Biochemist: The target is a DUF5619 domain-containing protein from Pseudomonadota: MATTEAYEEPAAVACEVCLKEIPKSVAQSLEGPDYVYYFCGDVCYQRWQAAPGMQEIGLTVSGAQLDFESARKLADLAAARLAPEPMLLAWFDKLQGKESPEVHECQHKPGWLAYAESHGGDIRVEINGGEYIFIYASNR

The starting minibinder is: NEIEEAIKEVQKEAQEILKENKGLTLETIEKILKLFLRVIIKFIKRRFRYSITIDENGSVSLQN

Backbone model:
């Protein structure tokens, strides 16, 4: 008589998109090369399929005053956790009205953003609602 | 759930850091951010936007 080895999987899984815990029995699933993706429904699945071009991290710090140098240090910390040697491609300082690189762009997109996107930018760190924005390449 | 417990742990440690250093400075913000990122990195997915909030009371949160 054959016996089946039972694998106990969690009764609830986290949605890949919204992180909401859902019963595994009702989760929408998609098998990947290394593991299974779970979604709470079609809305989250469609958002996952239409993924943005960049990994985006917003950081809001209240109760302390930041300047460009301090914002850069915090952004570098976040990028370094997401990639081993991130390369800063572009930034925007809304408060000082400064940006890098200073590149002309058409009316649909700022030049620094277009530059970063065309050079492999895949990490975007926004500080305090966009007062500072930093874009990195993960160099994968 | 696992992520809620991890965030609670970070909040406790953040409050200790602020207490030991008497407030929110760049140095304490860096310490809290390093701690938070180390704990939550396995929950952050490549295709999504996340928001991290740190305030002067040691409140730390993650939203998507």

Structural biologist: All the structures and changes in binding here come from prediction, not measurement.

Biochemist: What happens with K45R and R46L, at the end of the binder's second helix?

Structural biologist: The pair is predicted to be harmless. Arginine still touches target E16 and reaches L19, but the salt bridge goes. Leucine removes a positive charge near target R140 while losing a backbone hydrogen bond to Q55. These effects may cancel, and we keep the start as the working design.

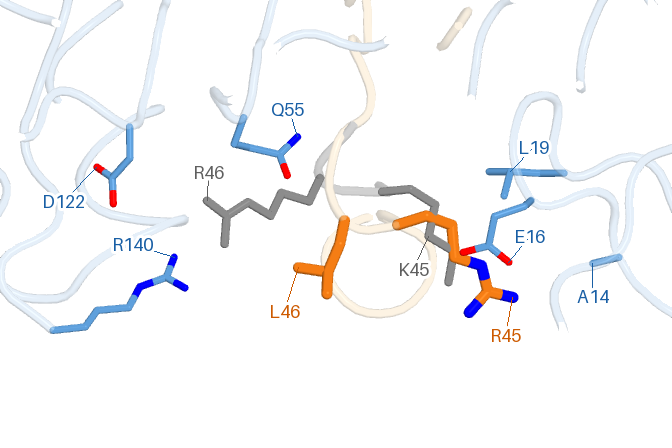
K45R and R46L near target E16, L19, Q55 and R140, with old side chains gray, new ones orange and target residues blue. In every panel, a dashed line is a polar contact in that particular model; a bond that most other predictions lack is treated as absent in the text.

Biochemist: And R47E with E56L, in the loops flanking the binder's first strand?

Structural biologist: That ranks worse, so we drop it. Glutamate loses the arginine's contact and hydrogen bond with target W48, and leucine loses the backbone pairing with target S62. Either loss could loosen the strand.

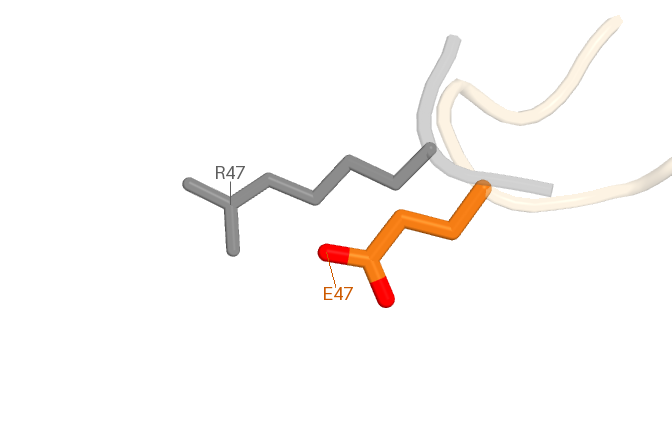
R47E, with no target residue close enough to draw.

Biochemist: What about L24F, in the loop before the second helix, with Y50W and S51N in the strand?

Structural biologist: They are predicted to be helpful and enter the working design. Phenylalanine adds target V61 to the leucine's contacts with G63 and A64, plausibly covering more nonpolar surface. Tryptophan keeps the backbone bonds to target E56 and G58 but leaves I57, while position 51 still just grazes G58. No single edit can take the credit.

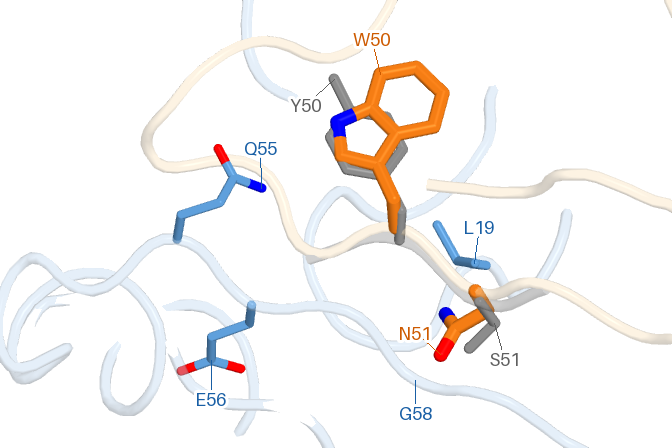
Y50W and S51N beside target Q55, E56 and G58.

Biochemist: Next, I44R in the helix and F48K in the following loop?

Structural biologist: This step ranks better, and both edits carry forward. Position 44 trades contact with target I57 for a hydrogen bond to the L82 backbone, despite the like charge of R140 nearby. Lysine keeps the bond to target Q55 and adds backbone pairing with target E56. The binder also shifts, bridging its E30 to target K73 and bringing its I41 against Y35, so the benefit may be distributed.

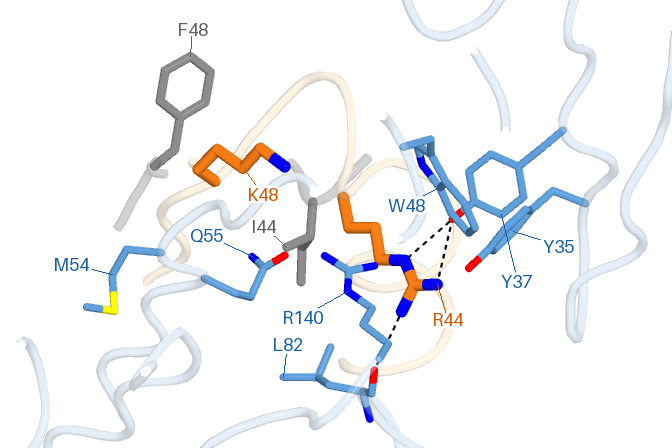
F48K and I44R among target Y35, Q55, L82 and R140.

Biochemist: How do L26Q, early in that helix, and W50H fare?

Structural biologist: Far worse, and neither stays. Glutamine leaves target L74 and hydrogen-bonds to the S70 backbone, and the salt bridge to target K73 disappears. Histidine preserves the strand pairing. Both edits replace hydrophobic bulk with polarity, but this step cannot separate them.

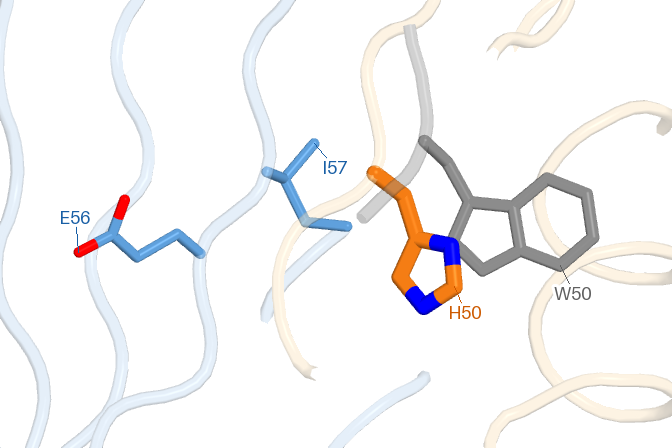
W50H beside target E56 and I57.

Biochemist: Then K45D, with D55A at the strand's end?

Structural biologist: The ranking hardly moves. Aspartate loses the lysine's contact with target E16, as like charges might, and alanine only brushes target S62. Neither contact seems essential. As with any tie, the working design stands.

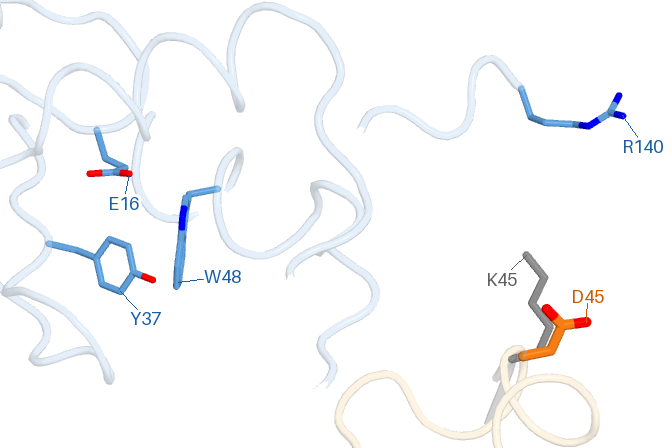
K45D near target E16, Y37, W48 and R140.

Biochemist: What of K34D and R38K in the helix, plus R49H in the strand?

Structural biologist: They are predicted to be harmless. Aspartate gives up target L77 but forms a salt bridge with R81, while histidine touches target E56 without the arginine's bridge. One charge pair may replace another. Position 38 has no stable partner either way.

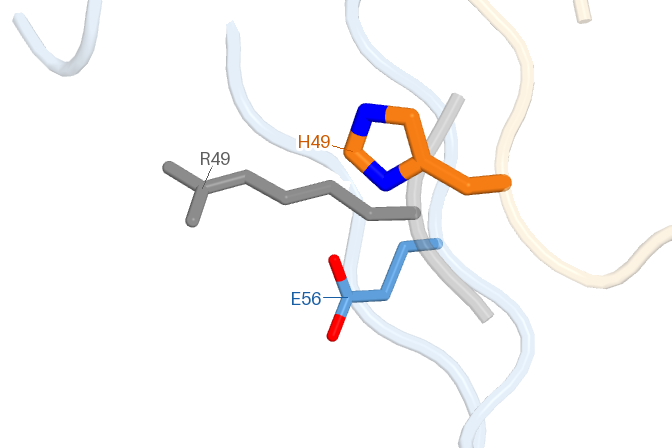
R49H beside target E56.

Biochemist: Suppose we take L26M, K48L and, in the strand, I54T?

Structural biologist: That ranks level with the working design. Methionine keeps the leucine's contacts with target S70 and L74, and position 48 retains its backbone bonds. Threonine moves from target L59 to V61 with pairing intact, perhaps because it is beta-branched like isoleucine and suits a strand.

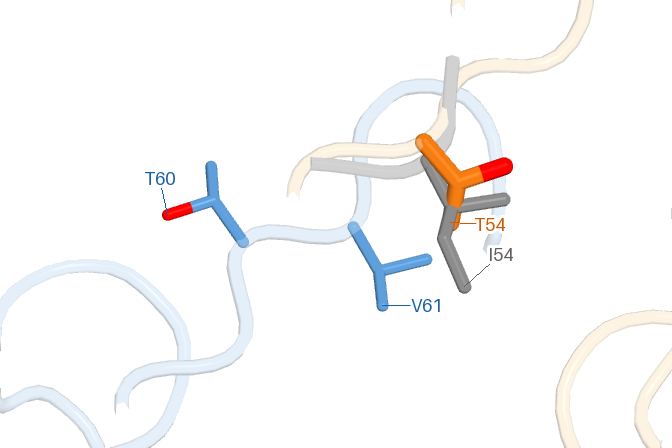
I54T beside target T60 and V61.

Biochemist: And L33Y and I40Q along the helix, with E56R?

Structural biologist: Those are predicted to be very harmful and are discarded. Tyrosine keeps target L74, swapping L77 for L59 and A78. Glutamine stays against target I57 and bonds to the G58 backbone; arginine adds a bond to target G63. Despite these gains, polar groups in a hydrophobic patch may be costly. Contacts with target K73 and Y35 also go.

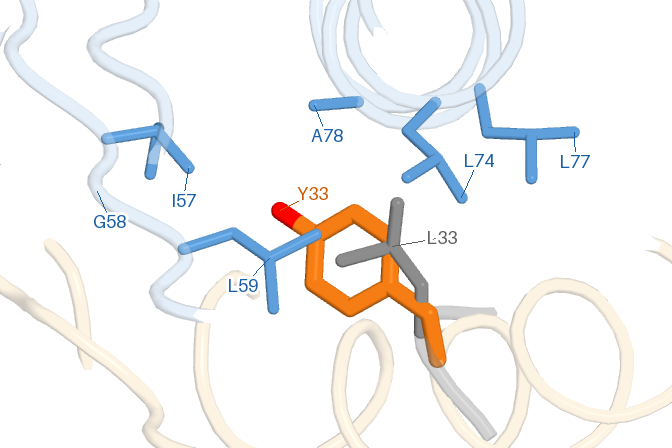
L33Y among target L59, L74, L77 and A78.

Biochemist: What do R44N, W50F and N51H do?

Structural biologist: They rank far worse, so we leave them. The short asparagine loses the bond to target L82, and the K73 bridge goes too. Phenylalanine gains target I57 and histidine bonds to target T60, evidently without compensating. Losing either the arginine's reach or the tryptophan's bulk could be responsible.

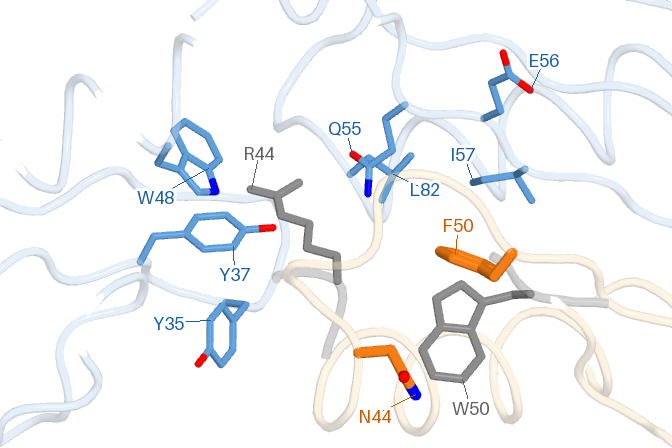
W50F and R44N near target Y35, I57 and L82.

Biochemist: How about E30A in the helix, with D55E?

Structural biologist: No real change is predicted. Glutamate touches target S62 as aspartate did. Alanine removes the salt bridge to target K73, so that bridge looks dispensable, and its loss is unlikely to explain the earlier drops.

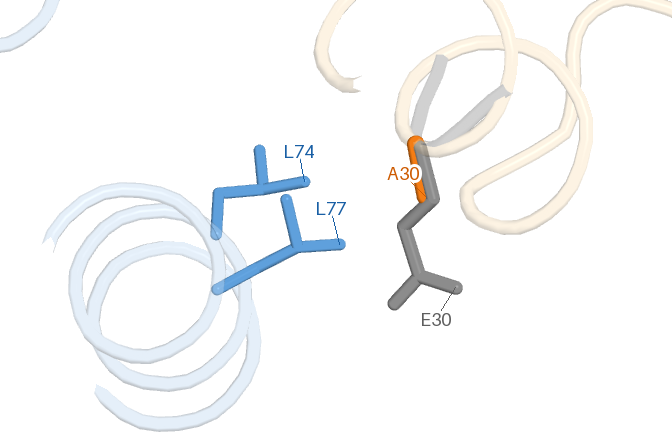
E30A near target L74 and L77.

Biochemist: Now R38A, R44K and N51P?

Structural biologist: The set is predicted to be harmful and is rejected. Lysine keeps the charge but loses the bond to target L82. Proline still skims target G58, yet lacks a backbone NH and may distort the strand. Alanine replaces an arginine with no lasting contact, making it a less likely cause.

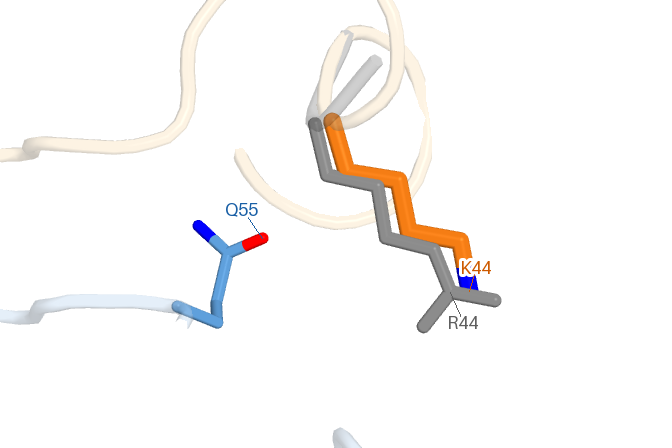
R44K near target Q55.

Biochemist: What comes of K48Y, R49L and E56Q?

Structural biologist: They rank about the same. Tyrosine trades the bond to target Q55 for contact with P52, and leucine touches target E56 without a salt bridge. Backbone pairing survives at binder positions 48 and 56, which probably matters more than their charges.

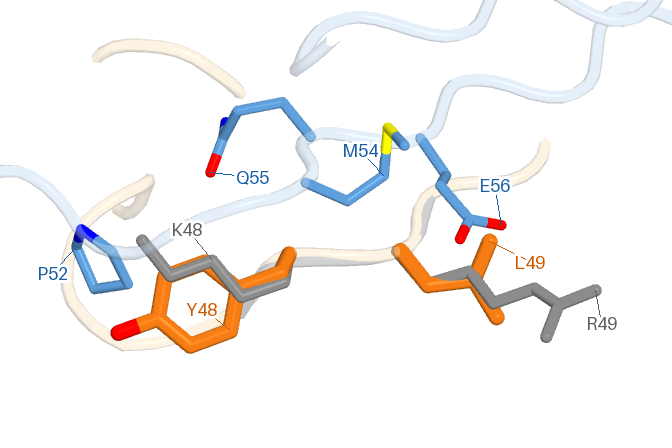
K48Y and R49L near target P52, Q55 and E56.

Biochemist: And E30M, K34D and I41Y, all in the helix?

Structural biologist: Together they are predicted to be harmless. Methionine keeps target L77 but leaves K73, aspartate again bridges to R81, and tyrosine moves from target Y35 and R81 to L82. Binder R44 loses its bond to L82 without an overall penalty, so that bond alone may not explain the poor results with edits at 44.

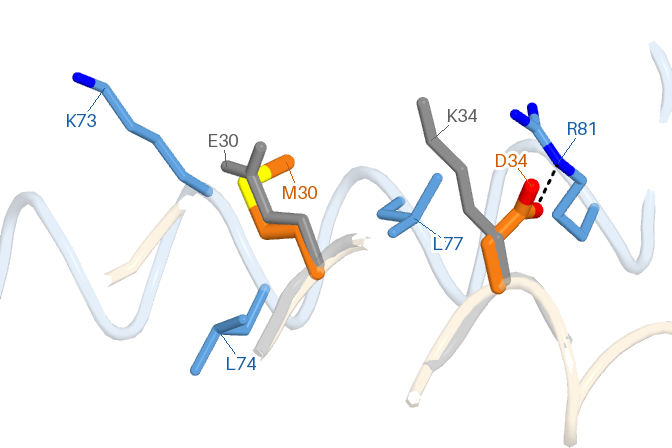
E30M and K34D near target K73, L77 and R81.

Biochemist: What about L26Y with I52K and I54L in the strand?

Structural biologist: That ranks far worse and is dropped. The binder cannot be placed reliably, so its new contacts are unknown. Both isoleucines lay against target L59, and the leucine against S70 and L74. Burying a lysine charge at 52 is a plausible cause, though it is not isolated.

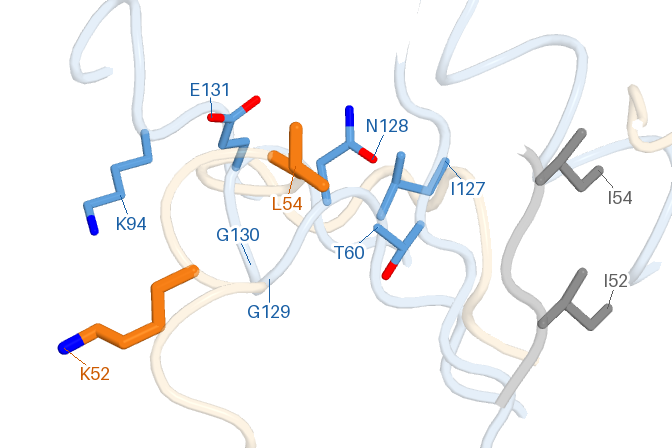
I52K and I54L, laid onto the working design's pose, with target T60, K94 and I127 among the residues drawn.

Biochemist: Then I41F, with T53S in the strand?

Structural biologist: The pair is predicted to be neutral. Phenylalanine keeps target R81 and exchanges Y35 for L82, so there seems to be room for a ring, although binder R44 again loses its bond. Serine, like threonine, hardly meets target T60.

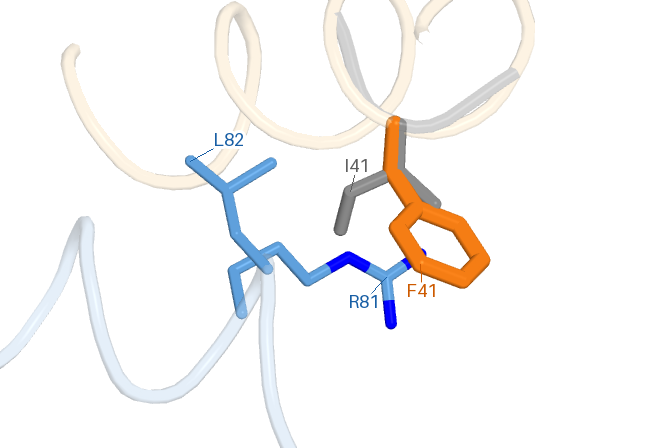
I41F beside target R81 and L82.

Biochemist: How does L26Q fare alongside K42I, late in the helix?

Structural biologist: It ranks much the same. Glutamine again trades target L74 for a bond to S70, and isoleucine reaches target L19 where lysine had no steady partner. Unless that contact compensates, L26Q is tolerated, pointing to W50H in the earlier large drop. The contacts do not explain why tryptophan would matter.

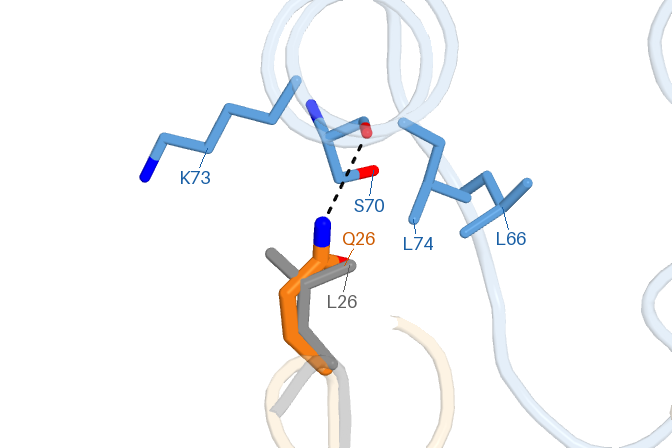
L26Q among target S70, K73 and L74.

Biochemist: And L26A with K45R?

Structural biologist: These are predicted to be harmless too. Alanine loses target S70 and L74, and arginine leaves target E16 to brush A50. Both positions appear peripheral.

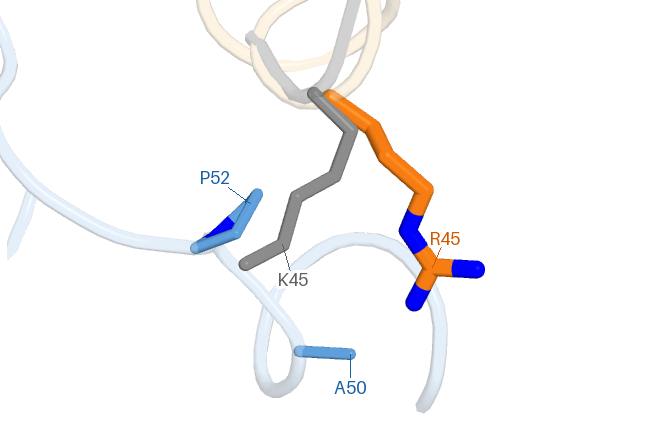
K45R near target A50 and P52.

Biochemist: Which design is best overall?

Structural biologist: The one carrying L24F, I44R, F48K, Y50W and S51N. It ranks far better than the start, with a confidently predicted interface: NEIEEAIKEVQKEAQEILKENKGFTLETIEKILKLFLRVIIKFRKRRKRWNITIDENGSVSLQN

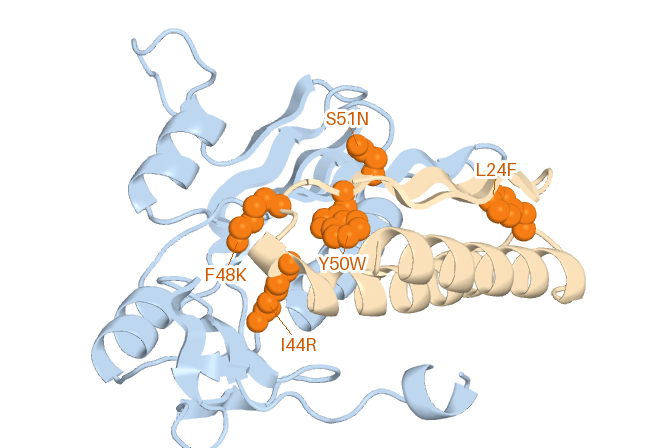
The final complex, with target pale blue, binder pale orange and side chains changed from the start as orange spheres.

Biochemist: So what does this target want from a binder?

Structural biologist: The predictions favor a strand paired with target E56, G58, T60 and S62 through the backbone of binder positions 48, 50, 52, 54 and 56. Beside it, hydrophobic binder residues F24, I29, L33, L37, I40 and I52 cover target I57, L59, V61, L74, L77 and A78, though I29 and L37 are never varied. They also favor tryptophan at binder 50 and arginine at 44, with evidence only from combined edits.

Binder positions 30, 34, 45, 48, 49 and 55 accept varied side chains, 26 can be small or polar, 41 can be aromatic, and no salt bridge looks essential. The predictions argue against charge at 52, polar groups at 33 and 40, proline in the strand, and edits that break its backbone pairing.